The target is a 4Fe-4S ferredoxin-type domain-containing protein from Chloroflexota.

Target sequence: MSKLFKQEPVLLHKTGPQVIQEINACIGCNECLLACPALAEPITIDRLNHETIAGSISPAVARFARTCYQCGACVSPCPVGLHRDAMMMWLKVRLIRDDWGG

Starting minibinder: SEAAMTRVILLYIMIESRHNELVHLAKKLGASEKDIKKLEDEFYKKKDKIMKKAVKDPDGNYEDDFYELYEEFYEKFDALA

Predicted starting complex, target first:
């Protein structure tokens, strides 16, 4: 396996309002989650979107967010071009802040 | 500072995300579930030890600690194959 870590891409960063605004364009098709190699539990895009907006994150959604590889496989299947990988990064940041009290 | 804490959190997440990818690849290559679980547990214990230090002093430099941890476990997962 190659050592990809030392040549890191610049990670896409979004604010909470940017994430919420982008979610409003989602059409609910689930194509992103169907393409996700890390998804182990049945989670719908409607649930993920709702919990992201509401901020009350269920254990199943939290486990999924923590498992995410940041691989970007979810981006190309989206018919409206949402940056689901950046949304997952934002959700990870939120969960880690909650865990570690930052 | 808040900016320093944000950098620590992003680094913690980045290392975790790359580790999760290594776990996926190890499973795909047929490494045993028991061996993978053992390495996962060791990784998270060491990662959280670094994080505990970093949250107490976020302005410190933890980049090398996190990178070296990832490289250590990259080699360990590679050896399972």
């Amino acid at each position: 396996m190659s050592k990809l870590f030392k040549q890191e891409p610049v990670l896409l960063h979004k604010t909470g309002p940017q994430v919420i605004q982008e979610i409003n364009a989602c059409i609910g098709c689930n194509e992103c989650l169907l393409a996700c190699p890390a998804l182990a539990e049945p989670i719908t895009i409607d649930r993920l979107n709702h919990e992201t907006i509401a901020g009350s994150i269920s254990p199943a959604v939290a486990r999924f967010a923590r498992t995410c590889y940041q691989c970007g496989a979810c981006v190309s299947p989206c018919p409206v071009g949402l940056h689901r990988d950046a949304m997952m990064m934002w959700l990870k940041v939120r969960l880690i802040r909650d865990d570690w009290g930052g | 500072s808040e900016a320093a804490m944000t950098r620590v959190i992003l680094l913690y997440i980045m290392i975790e995300s790359r580790h999760n990818e290594l776990v996926h690849l190890a499973k795909k290559l047929g490494a045993s579930e028991k061996d993978i679980k053992k390495l996962e547990d060791e990784f998270y214990k060491k990662k959280d030890k670094i994080m505990k230090k970093a949250v107490k002093d976020p302005d410190g430099n933890y980049e090398d600690d996190f990178y070296e941890l990832y490289e250590e476990f990259y080699e360990k997962f590679d050896a399972l194959a």

All structures and binding outcomes here are computed predictions, and none comes from an experiment.

## Mutant 1: I15→V and M51→F

Together, I15→V and M51→F are predicted to be very harmful. Binder position 15 has no steady target contact either way, and F51 in helix 2 lies against target W100 as methionine does. The losses appear on helix 1, where binder E16 gives up its salt bridge to target R66 and binder N20 its hydrogen bonds to the backbone of target R66 and T67. The starting design remains the incumbent.

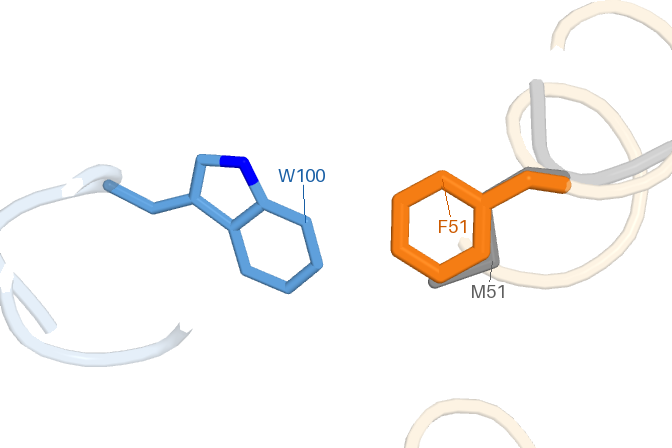
M51→F beside target W100, with the old binder laid onto the new pose, the old side chain gray, the new one orange and target residues blue. Here and below, any dashes link polar atoms that lie close in one sampled model; the text follows the consensus of the predictions, so the two can differ.

## Mutant 2: T6→E and E33→D

T6→E with E33→D is predicted to be harmless. Binder T6 hydrogen-bonds to target R97, whereas glutamate only grazes that arginine despite their opposite charges. Binder position 33 stays out of steady contact. The T6 bond therefore looks dispensable, but with nothing gained, neither edit is kept.

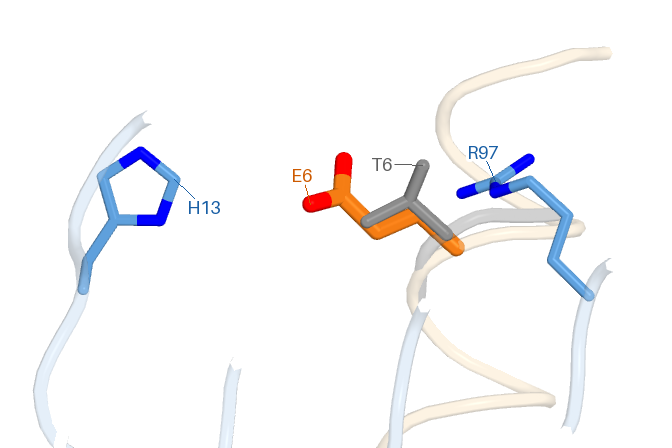
T6→E with target H13 and R97.

## Mutant 3: M5→S

M5→S leaves predicted affinity about the same. The methionine only brushes target R97, and serine makes no lasting contact, so there is probably little to lose here. The incumbent stays.

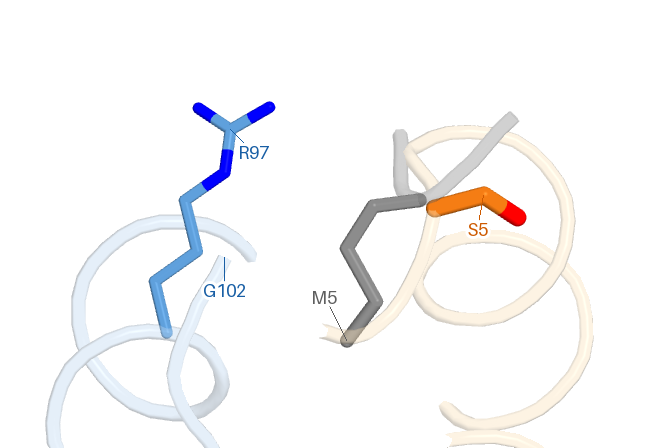
M5→S with target R97 and G102.

## Mutant 4: D48→L and Y67→R

Predicted affinity is lower with D48→L and Y67→R, and both are dropped. Binder position 48 still rests on target W100, and R67 settles against target F5, which tyrosine only skims. Elsewhere, the salt bridge from binder E16 to target R66 disappears. That may outweigh the relief of binder K47 no longer sitting near the same positive charge.

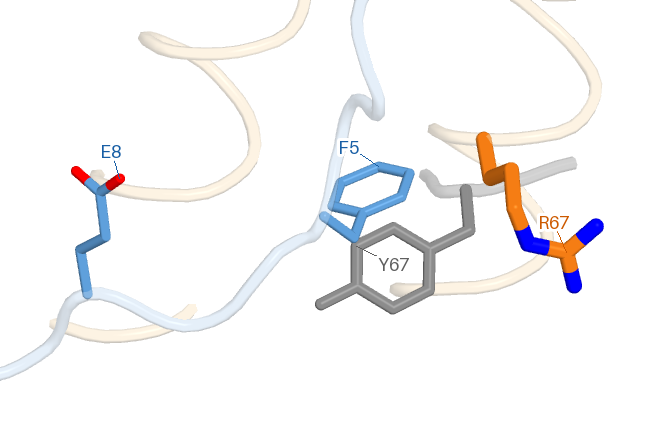
Y67→R with target F5 and E8.

## Mutant 5: I9→W and Y70→N

The pair I9→W and Y70→N is predicted to be harmful. Tryptophan keeps the isoleucine's contacts with target V93, I96 and R97 and adds W100, while binder N70 meets target L4. However, binder T6 loses its bond to target R97, and binder Y74 its packing against target S2 and K3. The bulky indole may disturb the fit, though either edit could be responsible. Neither is kept.

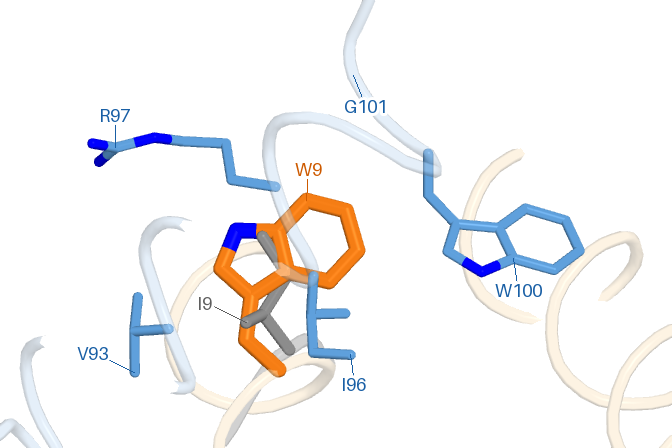
I9→W among target V93, I96, R97 and W100.

## Mutant 6: M51→I

M51→I lowers predicted affinity and is discarded. Isoleucine still touches target W100, but the binder shifts, breaking the links from its E16 and N20 to target R66 and T67. Flexible, unbranched methionine may fit against the tryptophan in a way that a branched side chain cannot copy without moving the binder.

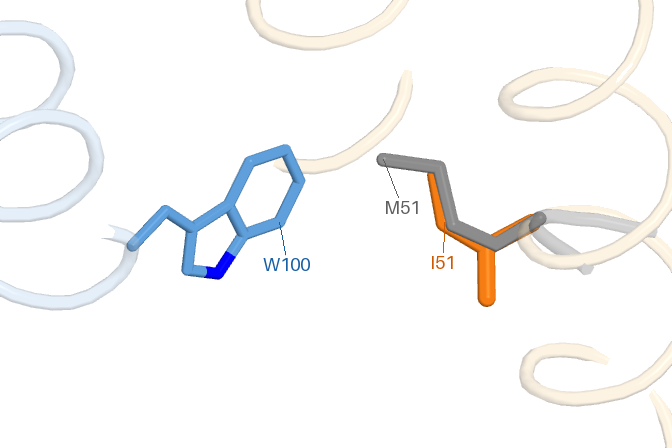
M51→I beside target W100, with the old binder laid onto the new pose.

## Mutant 7: M51→F

On its own, M51→F is predicted to be harmful. Contact with target W100 survives, but the pose moves and binder E16 and N20 both lose their polar links to target R66. Being hydrophobic is apparently not enough at this position. The larger predicted drop in mutant 1 suggests that I15→V adds a cost there. The incumbent keeps M51.

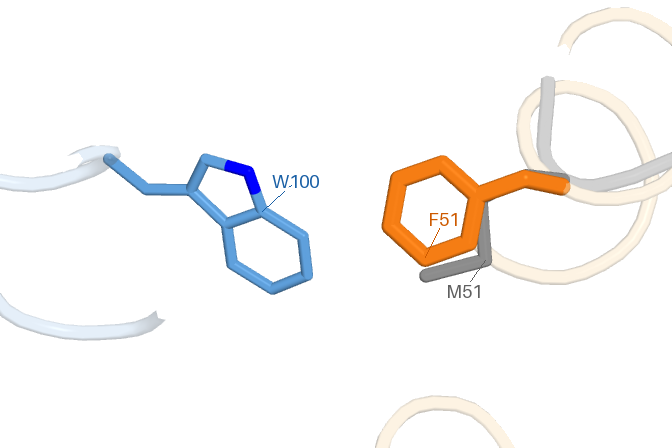
M51→F against target W100, with the old binder superimposed on the new pose.

## Mutant 8: L25→Q

Predicted affinity is higher with L25→Q. Leucine hardly reaches target M1, whereas glutamine, in a shifted pose, lies against target L4 and F5 and hydrogen-bonds to the F5 backbone. An amide can pair with an exposed backbone as leucine cannot, which plausibly explains the gain along this target loop. This mutant becomes the incumbent.

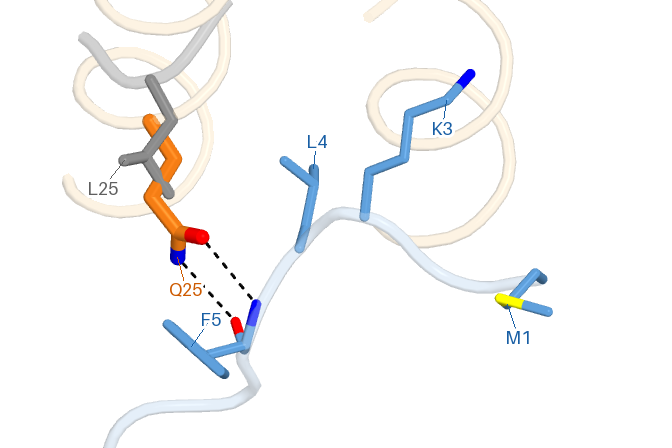
L25→Q with target M1, K3, L4 and F5.

## Mutant 9: M51→L and F77→H

Combining M51→L with F77→H is predicted to be harmful. Locally little changes: binder position 51 stays on target W100, and position 77 still just grazes target L4. Binder Y12 and E16, though, lose their polar contacts with target R66. This resembles the other M51 replacements, but a cost from F77→H cannot be excluded. Both edits are dropped.

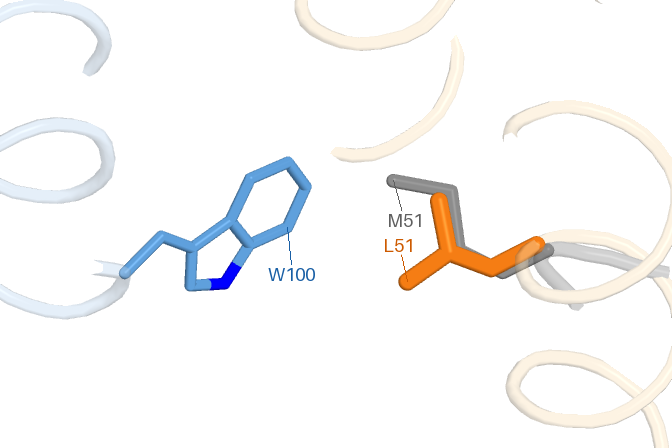
M51→L beside target W100, with the old binder laid onto the new pose.

## Mutant 10: E21→N and E68→A

E21→N plus E68→A is predicted to be helpful, and both edits enter the incumbent. Binder N21 keeps the glutamate's packing against target Q7 and Y69 and adds a hydrogen bond to Q7. Binder position 68 has no steady contact before or after. A shorter, neutral side chain may suit position 21, although the two edits are not tested apart.

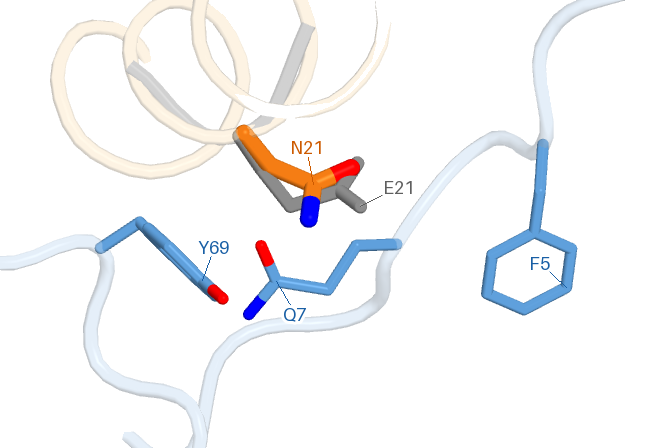
E21→N with target F5, Q7 and Y69.

## Mutant 11: I13→V and Y74→A

With I13→V and Y74→A, predicted affinity is lower, so the incumbent stands. Valine covers the same target patch as isoleucine: M89, K92, V93 and I96. Alanine gives up the tyrosine's hydrogen bonds to target S2 and the L4 backbone, along with its packing against target L4 and K6, and the pose shifts. The contacts point to Y74→A as the likelier cause.

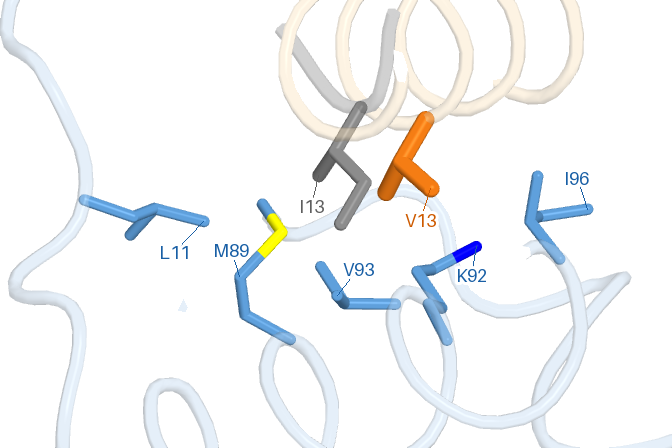
I13→V among target M89, K92, V93 and I96.

## Mutant 12: M14→E

M14→E is predicted to be harmless. Glutamate leans on target L11 as methionine does, perhaps through the nonpolar stem of its side chain. Binder R18 gains a bond to the backbone of target Q7, while binder S17 leaves target P9. The edit is not carried forward.

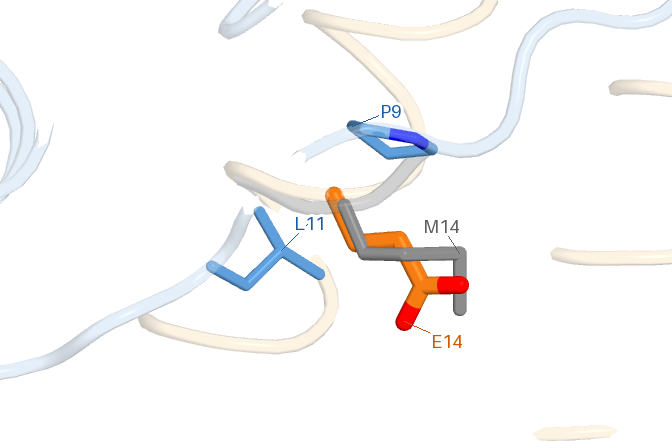
M14→E with target P9 and L11.

## Mutant 13: Y12→Q and L22→M

Predicted affinity hardly moves with Y12→Q and L22→M. Glutamine takes over the tyrosine's contact with target I96, and methionine the leucine's contact with target L4. Position 12 of the binder does not seem to require an aromatic ring. The incumbent is unchanged.

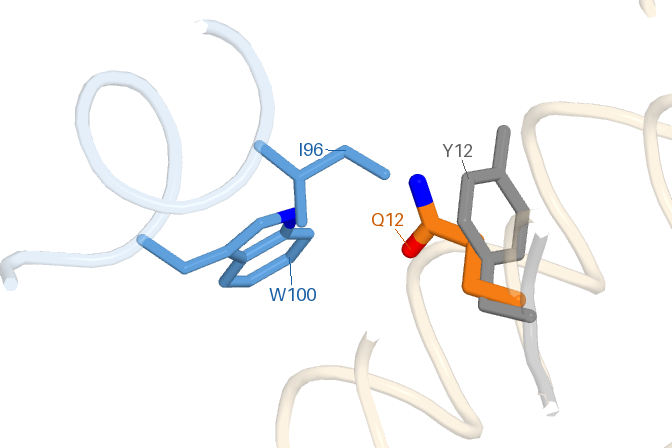
Y12→Q with target I96 and W100.

## Mutant 14: Y74→A

Y74→A alone is predicted to be harmful. Alanine touches target S2 but makes none of the tyrosine's hydrogen bonds and no longer reaches target L4 or K6. Binder Q25 also loses its bond to the target F5 backbone. The ring and hydroxyl probably help secure this whole loop, and their removal could account for mutant 11. Y74 stays.

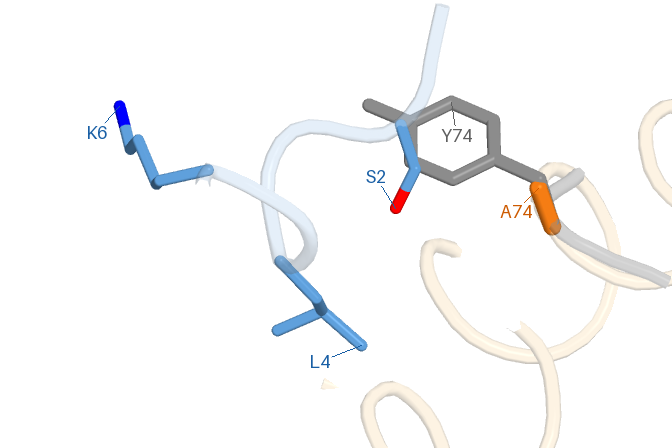
Y74→A with target S2, L4 and K6.

## Mutant 15: Y12→R and N20→S

Predicted affinity is far lower with Y12→R and N20→S, and neither is kept. Binder N20 hydrogen-bonds to the backbone of target R66, T67 and C68, whereas the shorter serine retains only the contact with target Y69. Binder R12 scarcely meets target I96, and binder I9 comes away from target V93 and R97. Both the lost backbone bonds and the looser packing may contribute.

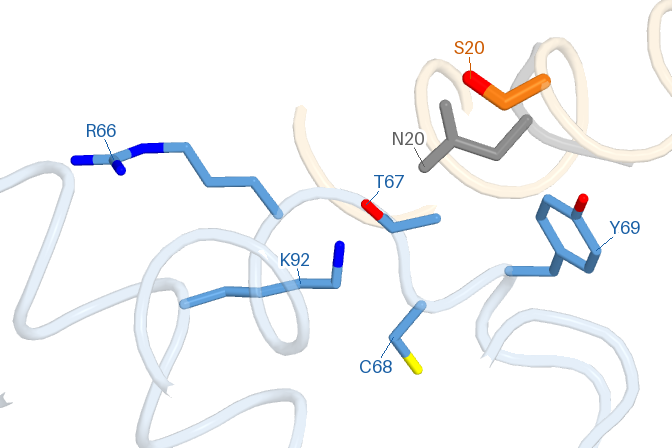
N20→S with target R66, T67, C68 and Y69.

## Mutant 16: I13→V and S17→T

I13→V together with S17→T is predicted to be helpful, giving a new incumbent. Valine again preserves the isoleucine's contacts. Threonine stays on target Y69 and Q70, lets go of P9 and hydrogen-bonds to K92, while binder L10 moves onto target L12 and V93. Serine also bonds to target K92 in mutants 11 and 15, so that bond guarantees nothing. These edits sit a helical turn apart and may improve the fit jointly, but neither is tested alone.

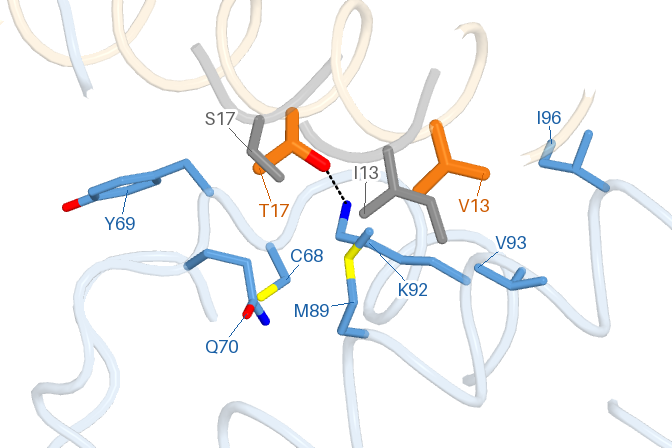
S17→T and I13→V with target Y69, Q70, M89, K92, V93 and I96.

## Mutant 17: N20→L and H24→S

N20→L with H24→S lowers predicted affinity, so both are dropped. Serine keeps the histidine's hydrogen bond and packing with target Y69. Leucine, close to asparagine in size but nonpolar, touches target T67 and loses the bonds to the backbone of target R66, T67 and C68. Read alongside mutant 15, this suggests that the amide of binder N20 matters.

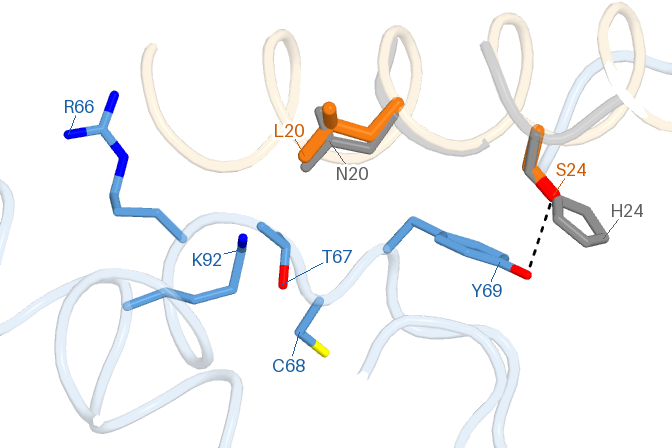
N20→L and H24→S with target R66, T67, C68 and Y69.

## Mutant 18: M14→E and N21→A

The combination of M14→E and N21→A is predicted to be harmless. Binder E14 keeps contact with target P9 but not V10. Alanine sits against target Q7 and Y69 just like asparagine, which in this incumbent no longer bonds to Q7. That fits a preference for a small, neutral residue at binder position 21. Neither edit is adopted.

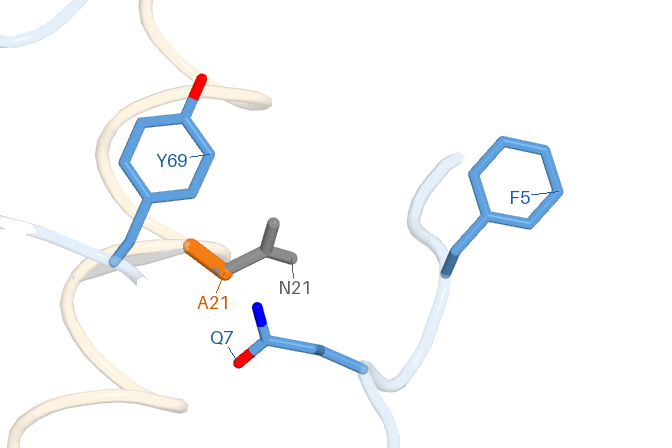
N21→A with target F5, Q7 and Y69.

## What this target wants

The best design is mutant 16, which carries I13→V, S17→T, E21→N, L25→Q and E68→A. Its predicted affinity is far higher than the starting design's, and its interface is modelled with confidence.

Final sequence: SEAAMTRVILLYVMIETRHNNLVHQAKKLGASEKDIKKLEDEFYKKKDKIMKKAVKDPDGNYEDDFYALYEEFYEKFDALA

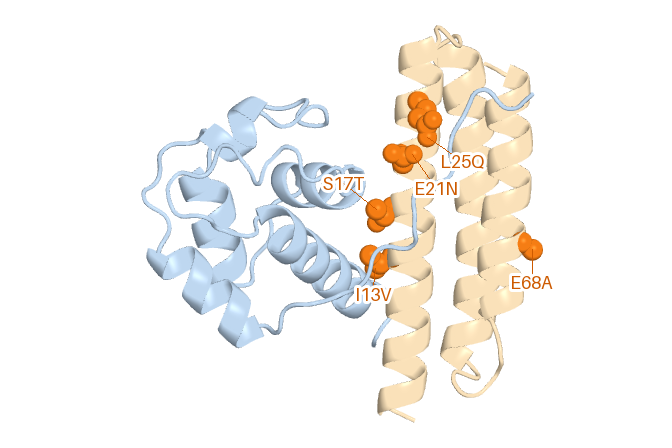
The final complex, with the target pale blue, the binder pale orange and the side chains that differ from the start as orange spheres.

The predictions favor a binder whose first helix carries most of the interface. Aliphatic side chains at binder positions 9, 10 and 13 cover the target helix around V93 and I96. Further along, the preference turns polar: binder E16 pairs with target R66, binder T17 bonds to target K92, and the amide of binder N20 holds the target backbone from R66 to C68. A small, neutral residue appears sufficient at binder position 21.

On either side, the predictions favor binder Q25 and Y74, which both pack against the target's N-terminal loop and hydrogen-bond to it, and a flexible methionine at binder position 51 against target W100. Binder positions 5, 6, 14 and 22 tolerate the replacements tried.

The clearest things to avoid, by these predictions, are trimming binder Y74 to alanine and putting a branched or aromatic residue at 51. Removing the N20 amide also looks costly, as may tryptophan at 9 or arginine at 12, though these are seen only in paired edits. Check the whole interface after any edit, since a side chain can keep its own contact while polar links elsewhere come apart.